The target is an L,D-transpeptidase from Hyphomicrobiales: MVHWRKLIAASLTTLGLTFNANAAILAKIDLNDQEMQVFVDGKLRHTWSIASGRRGYETPTGSYRPQRLEREWYSRQYDDAPMPYSVFFSGGYAIHGGYGRMGRPASHGCVRLNTTNAARFYALVAEHGPRHTRIVIDE

The starting binder is a nanobody, numbered sequentially along its chain: EVQLQASGGGLVQAGGSLRLSCAASRSISEMNDMGWYRQAPGKQRELVASIFSGDFKAYPDSVKGRFAISRDNAENTVYLQMNSLKPEDTAVYYCNTLDRKAKSFWGQGTQVTVSS

In silico complex, binder last:
């Protein structure tokens, strides 16, 4: 009878190990600093400048998961502006590629990266799976 | 501009394998990614494999574990190894790249036909 309780304790230890599976990719977006940090398995791997939504088009703060990945996307709302490597996280809001000045709010609400950095983030999400990615956007 | 030439398609029985090639007219190491798409009659094109700088790779669930993308930068060539082929893999296969301004460049397609 004593052996049964020890086996239950070992099973609880195994359940503790699954705690880490949901944090494979963490994107932390700081709207005040206009910066995105990407952690892979808890280790900081990238720090990138961004352009988030300008005044009147604020990027929504919160905690999100990727909802849809589009290698190519064109915004109908903004004259078919290209949104390469789009990672949609809330409705029409995405982290995507582009060119132009980073480091200042300049978009219509999306989080813009230079295209090479967007391709890297897209690749990380696609490789690990959207269910293993969390996107946190704070001021 | 980039010219892409896809080849290696053909007729194969279900369960068989094919290897597709995509030769590029300029260095593929300068591209953010190279991708393979397929289009079956009456359907939209779908992405079936991507390879990125740093050899990151992505596949949709429909082909994951059966298809493998690779590249040879010295030959400016990207490959798609297709194993365990099914009749639903029958399509014209295209290779594609995006430049730094997100402009797409497409190769001519190569037909893959998988018989039951």
């Amino acid at each position: 009878m004593v052996h049964w309780r020890k086996l239950i304790a070992a099973s609880l230890t195994t359940l503790g190990l699954t705690f880490n599976a949901n944090a494979a990719i963490l994107a932390k977006i700081d709207l005040n600093d206009q910066e995105m940090q990407v952690f892979v398995d808890g280790k900081l791997r990238h720090t990138w400048s961004i352009a988030s939504g300008r005044r009147g088009y604020e990027t929504p703060t919160g905690s999100y998961r990727p909802q849809r990945l589009e290698r190519e996307w064109y915004s109908r709302q903004y004259d078919d502006a290209p949104m390469p490597y789009s990672v949609f996280f809330s409705g029409g809001y995405a982290i995507h590629g582009g060119y132009g000045r980073m480091g200042r709010p300049a978009s219509h609400g999306c989080v813009r990266l230079n295209t090479t950095n967007a391709a890297r983030f897209y690749a990380l999400v696609a490789e690990h799976g959207p269910r293993h990615t969390r996107i946190v956007i704070d001021e | 501009e980039v010219q892409l030439q896809a080849s290696g398609g053909g007729l194969v029985q279900a369960g068989g394998s094919l290897r597709l090639s995509c030769a590029a007219s300029r260095s593929i190491s300068e591209m953010n990614d190279m991708g393979w798409y397929r289009q079956a009659p009456g359907k939209q094109r779908e992405l079936v494999a991507s390879i990125f700088s740093g050899d990151f790779k992505a596949y949709p669930d429909s082909v994951k574990g059966r298809f493998a993308i690779s590249r040879d930068n010295a030959e400016n060539t990207v490959y798609l190894q297709m194993n365990s082929l099914k009749p639903e893999d029958t399509a014209v296969y295209y290779c594609n790249t995006l430049d730094r301004k997100a402009k797409s460049f497409w190769g001519q397609g190569t037909q893959v036909t998988v018989s039951s």

All structures and effects on binding described here are computed, and none has been measured.

## Trial 1: G54E

The binder's G54, in CDR2, only grazes the target's R120. G54E is predicted to impair binding, so it is dropped. The variant has no reliable pose. Glutamate could complement arginine, but this position may need glycine's small size or backbone flexibility.

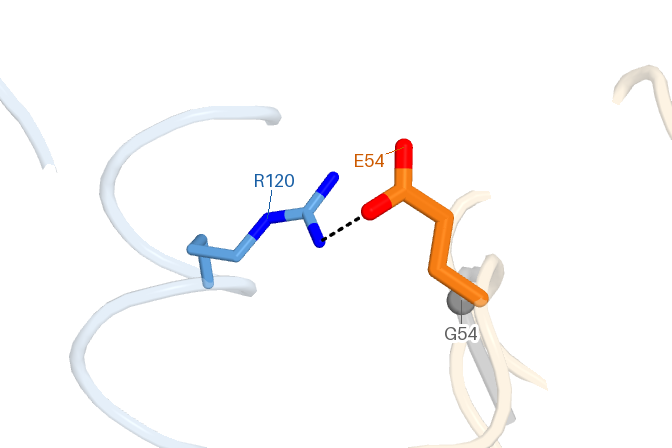
G54E near the target's R120, with the old side chain gray, the new one orange and target residues blue. In every panel, a dashed line is a polar contact in that particular model; the text counts only contacts that most of the models share.

## Trial 2: G35E and L98T

The binder's G35, in CDR1, brushes the target's R71, while L98, in CDR3, rests against the target's R71, E72 and Y85. The calculation strongly disfavors G35E with L98T, and both are discarded. No dependable pose emerges. Glutamate may crowd R71, or the shorter threonine may leave a gap.

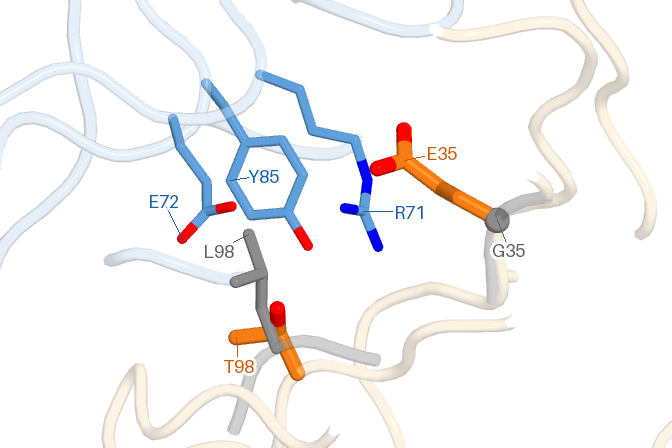
L98T and G35E overlaid on the earlier pose, with the target's R71, E72 and Y85.

## Trial 3: G54L and L98V

G54L enlarges the glycine beside the target's R120, and L98V shortens the leucine against its R71, E72 and Y85. The pair badly underperforms in silico and is dropped. The pose is again uncertain. Valine, like threonine, may lack leucine's reach, though the loss of the binder's G54 could also be responsible.

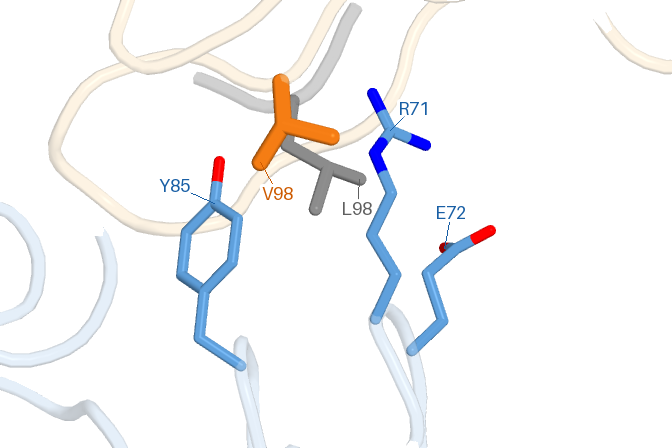
L98V overlaid on the earlier pose, with the target's R71, E72 and Y85.

## Trial 4: N96G and A102Y

In CDR3, N96 hydrogen-bonds to the target's R71, and A102 touches the target's P84. Together, N96G and A102Y are predicted to improve binding, and both are carried forward.

The binder's G96 gives up the hydrogen bond. Its Y102 lies against the target's P82, P84, Y99 and T115, hydrogen-bonds to T115, and bonds through its backbone to the target's Y74. An aromatic ring suits this proline-rich surface and may drive the gain, although neither mutation is tested alone.

The pose also shifts. The binder's Y59 makes a backbone hydrogen bond, and its K64 a salt bridge, to the target's E127. The binder's F56 trades the target's L124 for A119, while its N32 and D33 lose some packing.

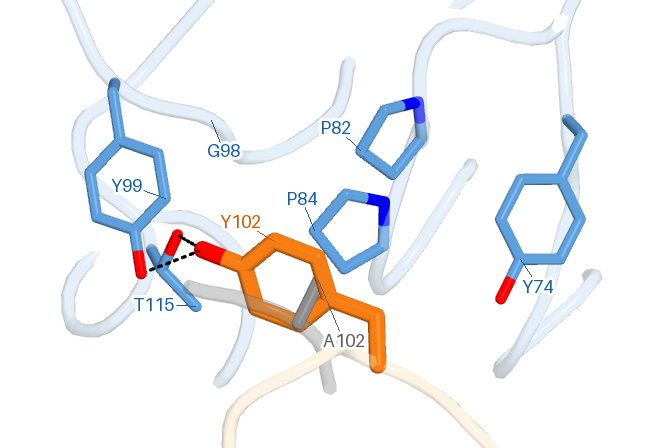
A102Y with the target's Y74, P82, P84, G98, Y99 and T115.

## Trial 5: D33R and S104D

D33, in CDR1, forms a salt bridge with the target's R71 and a hydrogen bond with its Y85. S104, in CDR3, hydrogen-bonds to the target's E72. D33R with S104D is predicted to diminish binding sharply, and neither is kept. No trustworthy pose is found. Repulsion is a plausible cause, since the mutations put arginine beside arginine and aspartate beside glutamate.

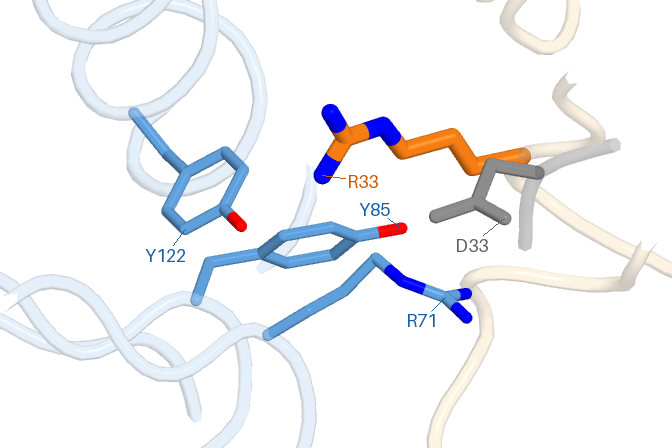
D33R overlaid on the earlier pose, with the target's R71, Y85 and Y122.

## Trial 6: N32L

N32, in CDR1, leans on the target's Y85. The calculation favors N32L, which joins the best design so far. Leucine keeps the same partner, and its nonpolar side chain probably suits the aromatic ring better than an amide that is costly to strip of water.

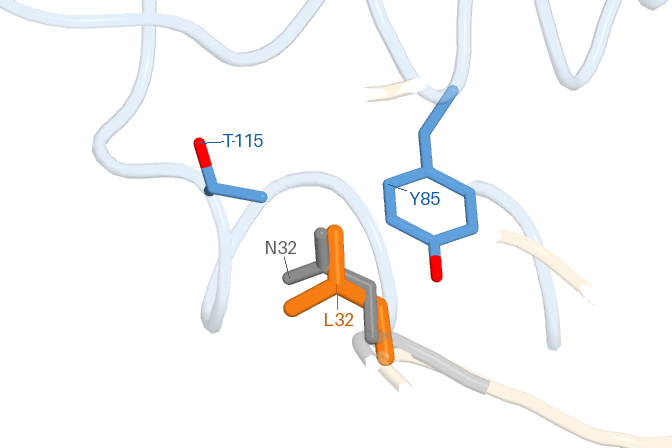
N32L with the target's Y85 and T115.

## Trial 7: M31F and D99T

Neither M31 in CDR1 nor D99 in CDR3 touches the target consistently. With M31F and D99T, the design outperforms its parent in silico, so both stay. The new residues also lack lasting contacts, though the binder's Y102 now reaches the target's G98. The contacts hardly explain the gain, which may come from subtle changes in loop shape.

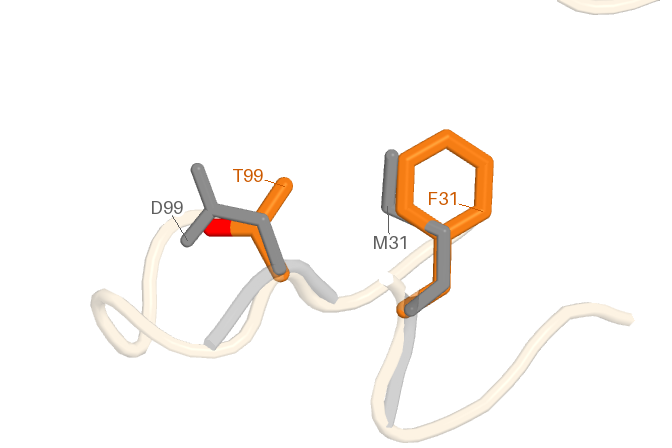
M31F and D99T, with no target residue close enough to draw.

## Trial 8: K101D and Y102P

In CDR3, K101 skims the target's Y74, while Y102 covers the target's P82, P84, G98 and Y99 and hydrogen-bonds to its Y74 and T115. K101D with Y102P is predicted to impair binding severely, and the pair is dropped. The pose cannot be placed reliably. Proline removes the aromatic ring, hydroxyl and backbone NH, any of which could matter, as could the charge reversal next door.

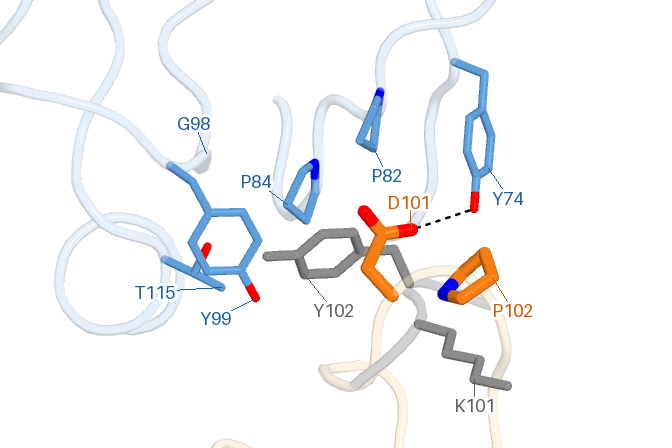
Y102P and K101D overlaid on the earlier pose, with the target's Y74, P82, P84, G98, Y99 and T115.

## Trial 9: D55G and K57I

D55 and K57, in CDR2, make no lasting target contact. D55G with K57I leaves predicted binding about the same, and neither is adopted. The binder's G55 stays clear of the target, its I57 grazes the target's E127, and its framework Y37 now meets the target's R71. These additions seem to bring little net benefit.

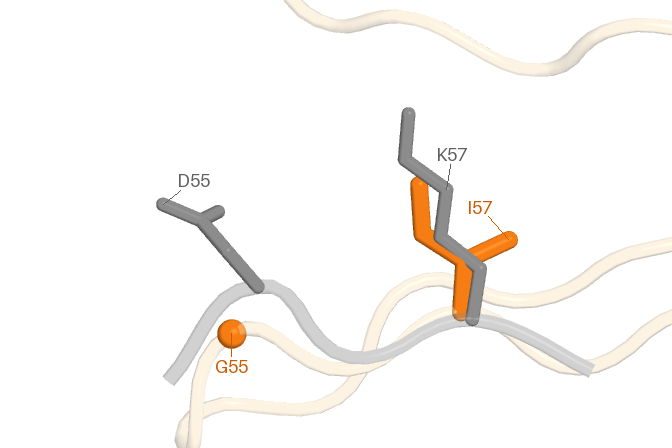
K57I and D55G, with no target residue close enough to draw.

## Trial 10: D55G

D55G now comes alone, removing the CDR2 aspartate that has no steady partner on the target. It is strongly disfavored by the calculation and is discarded. Glycine makes no lasting contact either, yet the binder takes a different pose, which local contacts do not explain. Perhaps the aspartate steadies the loop and K57I offsets its loss in trial 9.

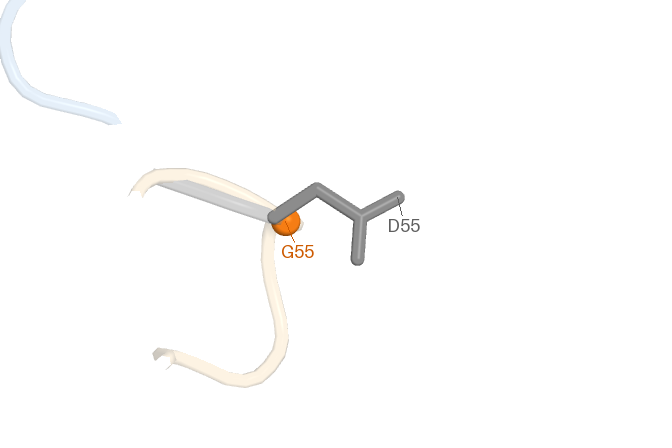
D55G with the old binder overlaid on the new pose, and no target residue close enough to draw.

## Trial 11: F52W and G96E

F52, in CDR2, nestles among the target's Y85 and helical A119 and A123. G96, in CDR3, lightly touches the target's R71. F52W with G96E falls far behind the best design so far in silico, so both are dropped. No reliable pose results. Tryptophan may fit phenylalanine's space poorly, or glutamate may crowd R71 despite its complementary charge.

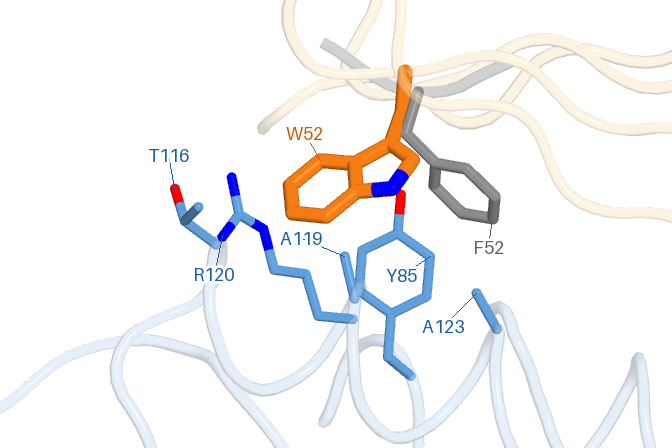
F52W overlaid on the earlier pose, with the target's Y85, T116, A119, R120 and A123.

## Trial 12: D33G and Y102F

The binder's D33 engages the target's R71 and Y85, and its Y102 spans the patch around the target's P82 and P84, hydrogen-bonding to T115. D33G with Y102F is predicted to diminish binding greatly, and neither is retained. The pose is uncertain. Losing the salt bridge, the tyrosine hydroxyl or both could be the cause.

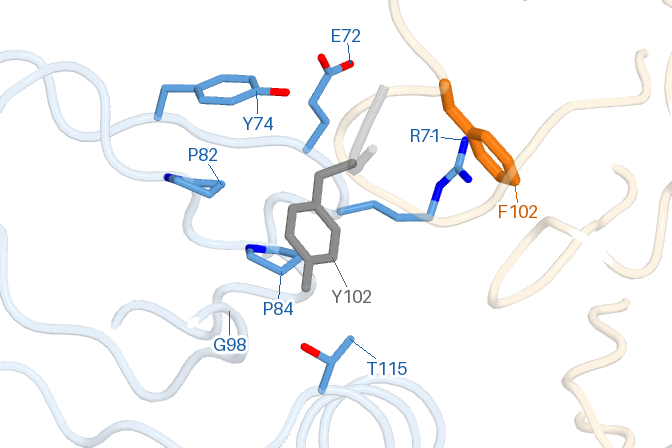
Y102F overlaid on the earlier pose, with the target's R71, E72, Y74, P82, P84, G98 and T115.

## Trial 13: L32M and Y102N

The binder's L32 rests on the target's Y85, and its Y102 stretches from the target's Y74 across to G98, Y99 and T115. The calculation heavily disfavors L32M with Y102N, and both are dropped.

The binder's M32 keeps Y85 and adds the target's T115. Its N102 stays with the target's Y74, P82 and P84 and hydrogen-bonds to the W73 backbone, but loses G98, Y99 and T115. The binder's S104 also stops packing against the target's E72. The new contacts probably cannot replace tyrosine's broad coverage.

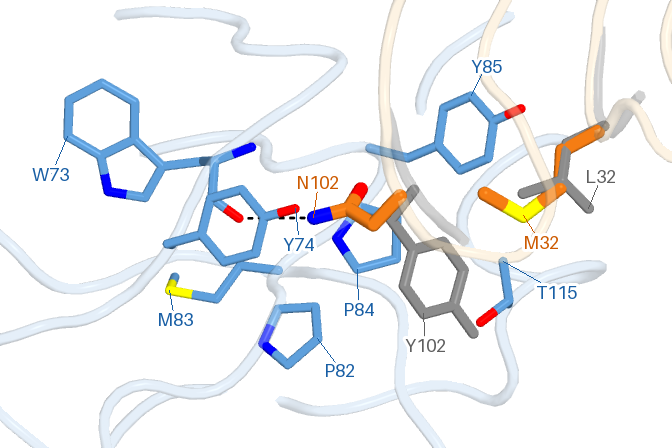
Y102N and L32M with the target's W73, Y74, P82, M83, P84, Y85 and T115.

## Trial 14: F52E and K103I

The binder's F52 sits against the target's Y85, A119 and A123, and K103, in CDR3, lies along the target's Y74. F52E with K103I is predicted to impair binding markedly, so neither is kept. No dependable pose appears. Burying a charge on this largely nonpolar patch is likely costly, though K103I may contribute.

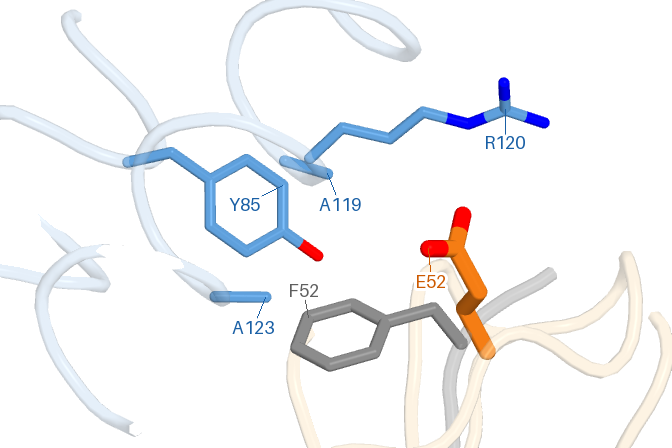
F52E overlaid on the earlier pose, with the target's Y85, A119, R120 and A123.

## Trial 15: S53R

S53, in CDR2, has no consistent target contact. S53R makes little difference to predicted binding and is not adopted. Arginine finds no steady partner either, suggesting that this position can accommodate a long side chain without using it.

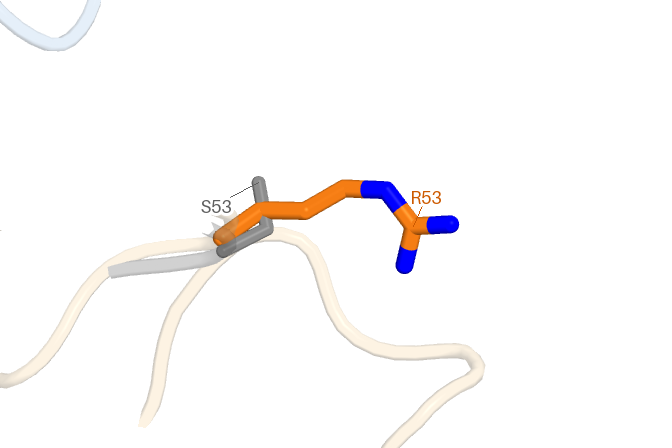
S53R, with no target residue close enough to draw.

## What the predictions favor

The best design overall comes from trial 7 and carries M31F, N32L, N96G, D99T and A102Y. It far outperforms the starting nanobody in silico, and its interface is predicted with confidence.

Its sequence is: EVQLQASGGGLVQAGGSLRLSCAASRSISEFLDMGWYRQAPGKQRELVASIFSGDFKAYPDSVKGRFAISRDNAENTVYLQMNSLKPEDTAVYYCGTLTRKYKSFWGQGTQVTVSS

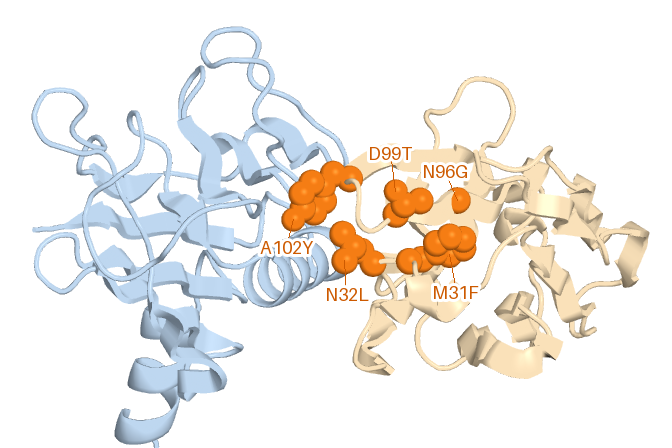
The final complex, with the target pale blue, the binder pale orange and side chains that differ from the start as orange spheres.

On the target's loops, the predictions favor an acidic residue at binder position 33 to meet R71 and Y85, leucines at 32 and 98 against Y85, and a small hydrogen-bonding residue at 104 beside E72. Tyrosine at binder position 102 covers the target's P82, P84, G98 and Y99 while hydrogen-bonding to Y74 and T115.

On the target's helical surface, they favor the binder's phenylalanines at 52 and 56 over A119, R120 and A123, with its Y59 backbone and K64 side chain holding E127.

The calculations argue against replacing the binder's G54, or making D55G alone. They also suggest avoiding like charges opposite the target's R71 and E72, shorter side chains at binder positions 98 and 102, and extra bulk or charge at 52 and 96. These latter cautions come from paired mutations, so each individual effect remains an inference.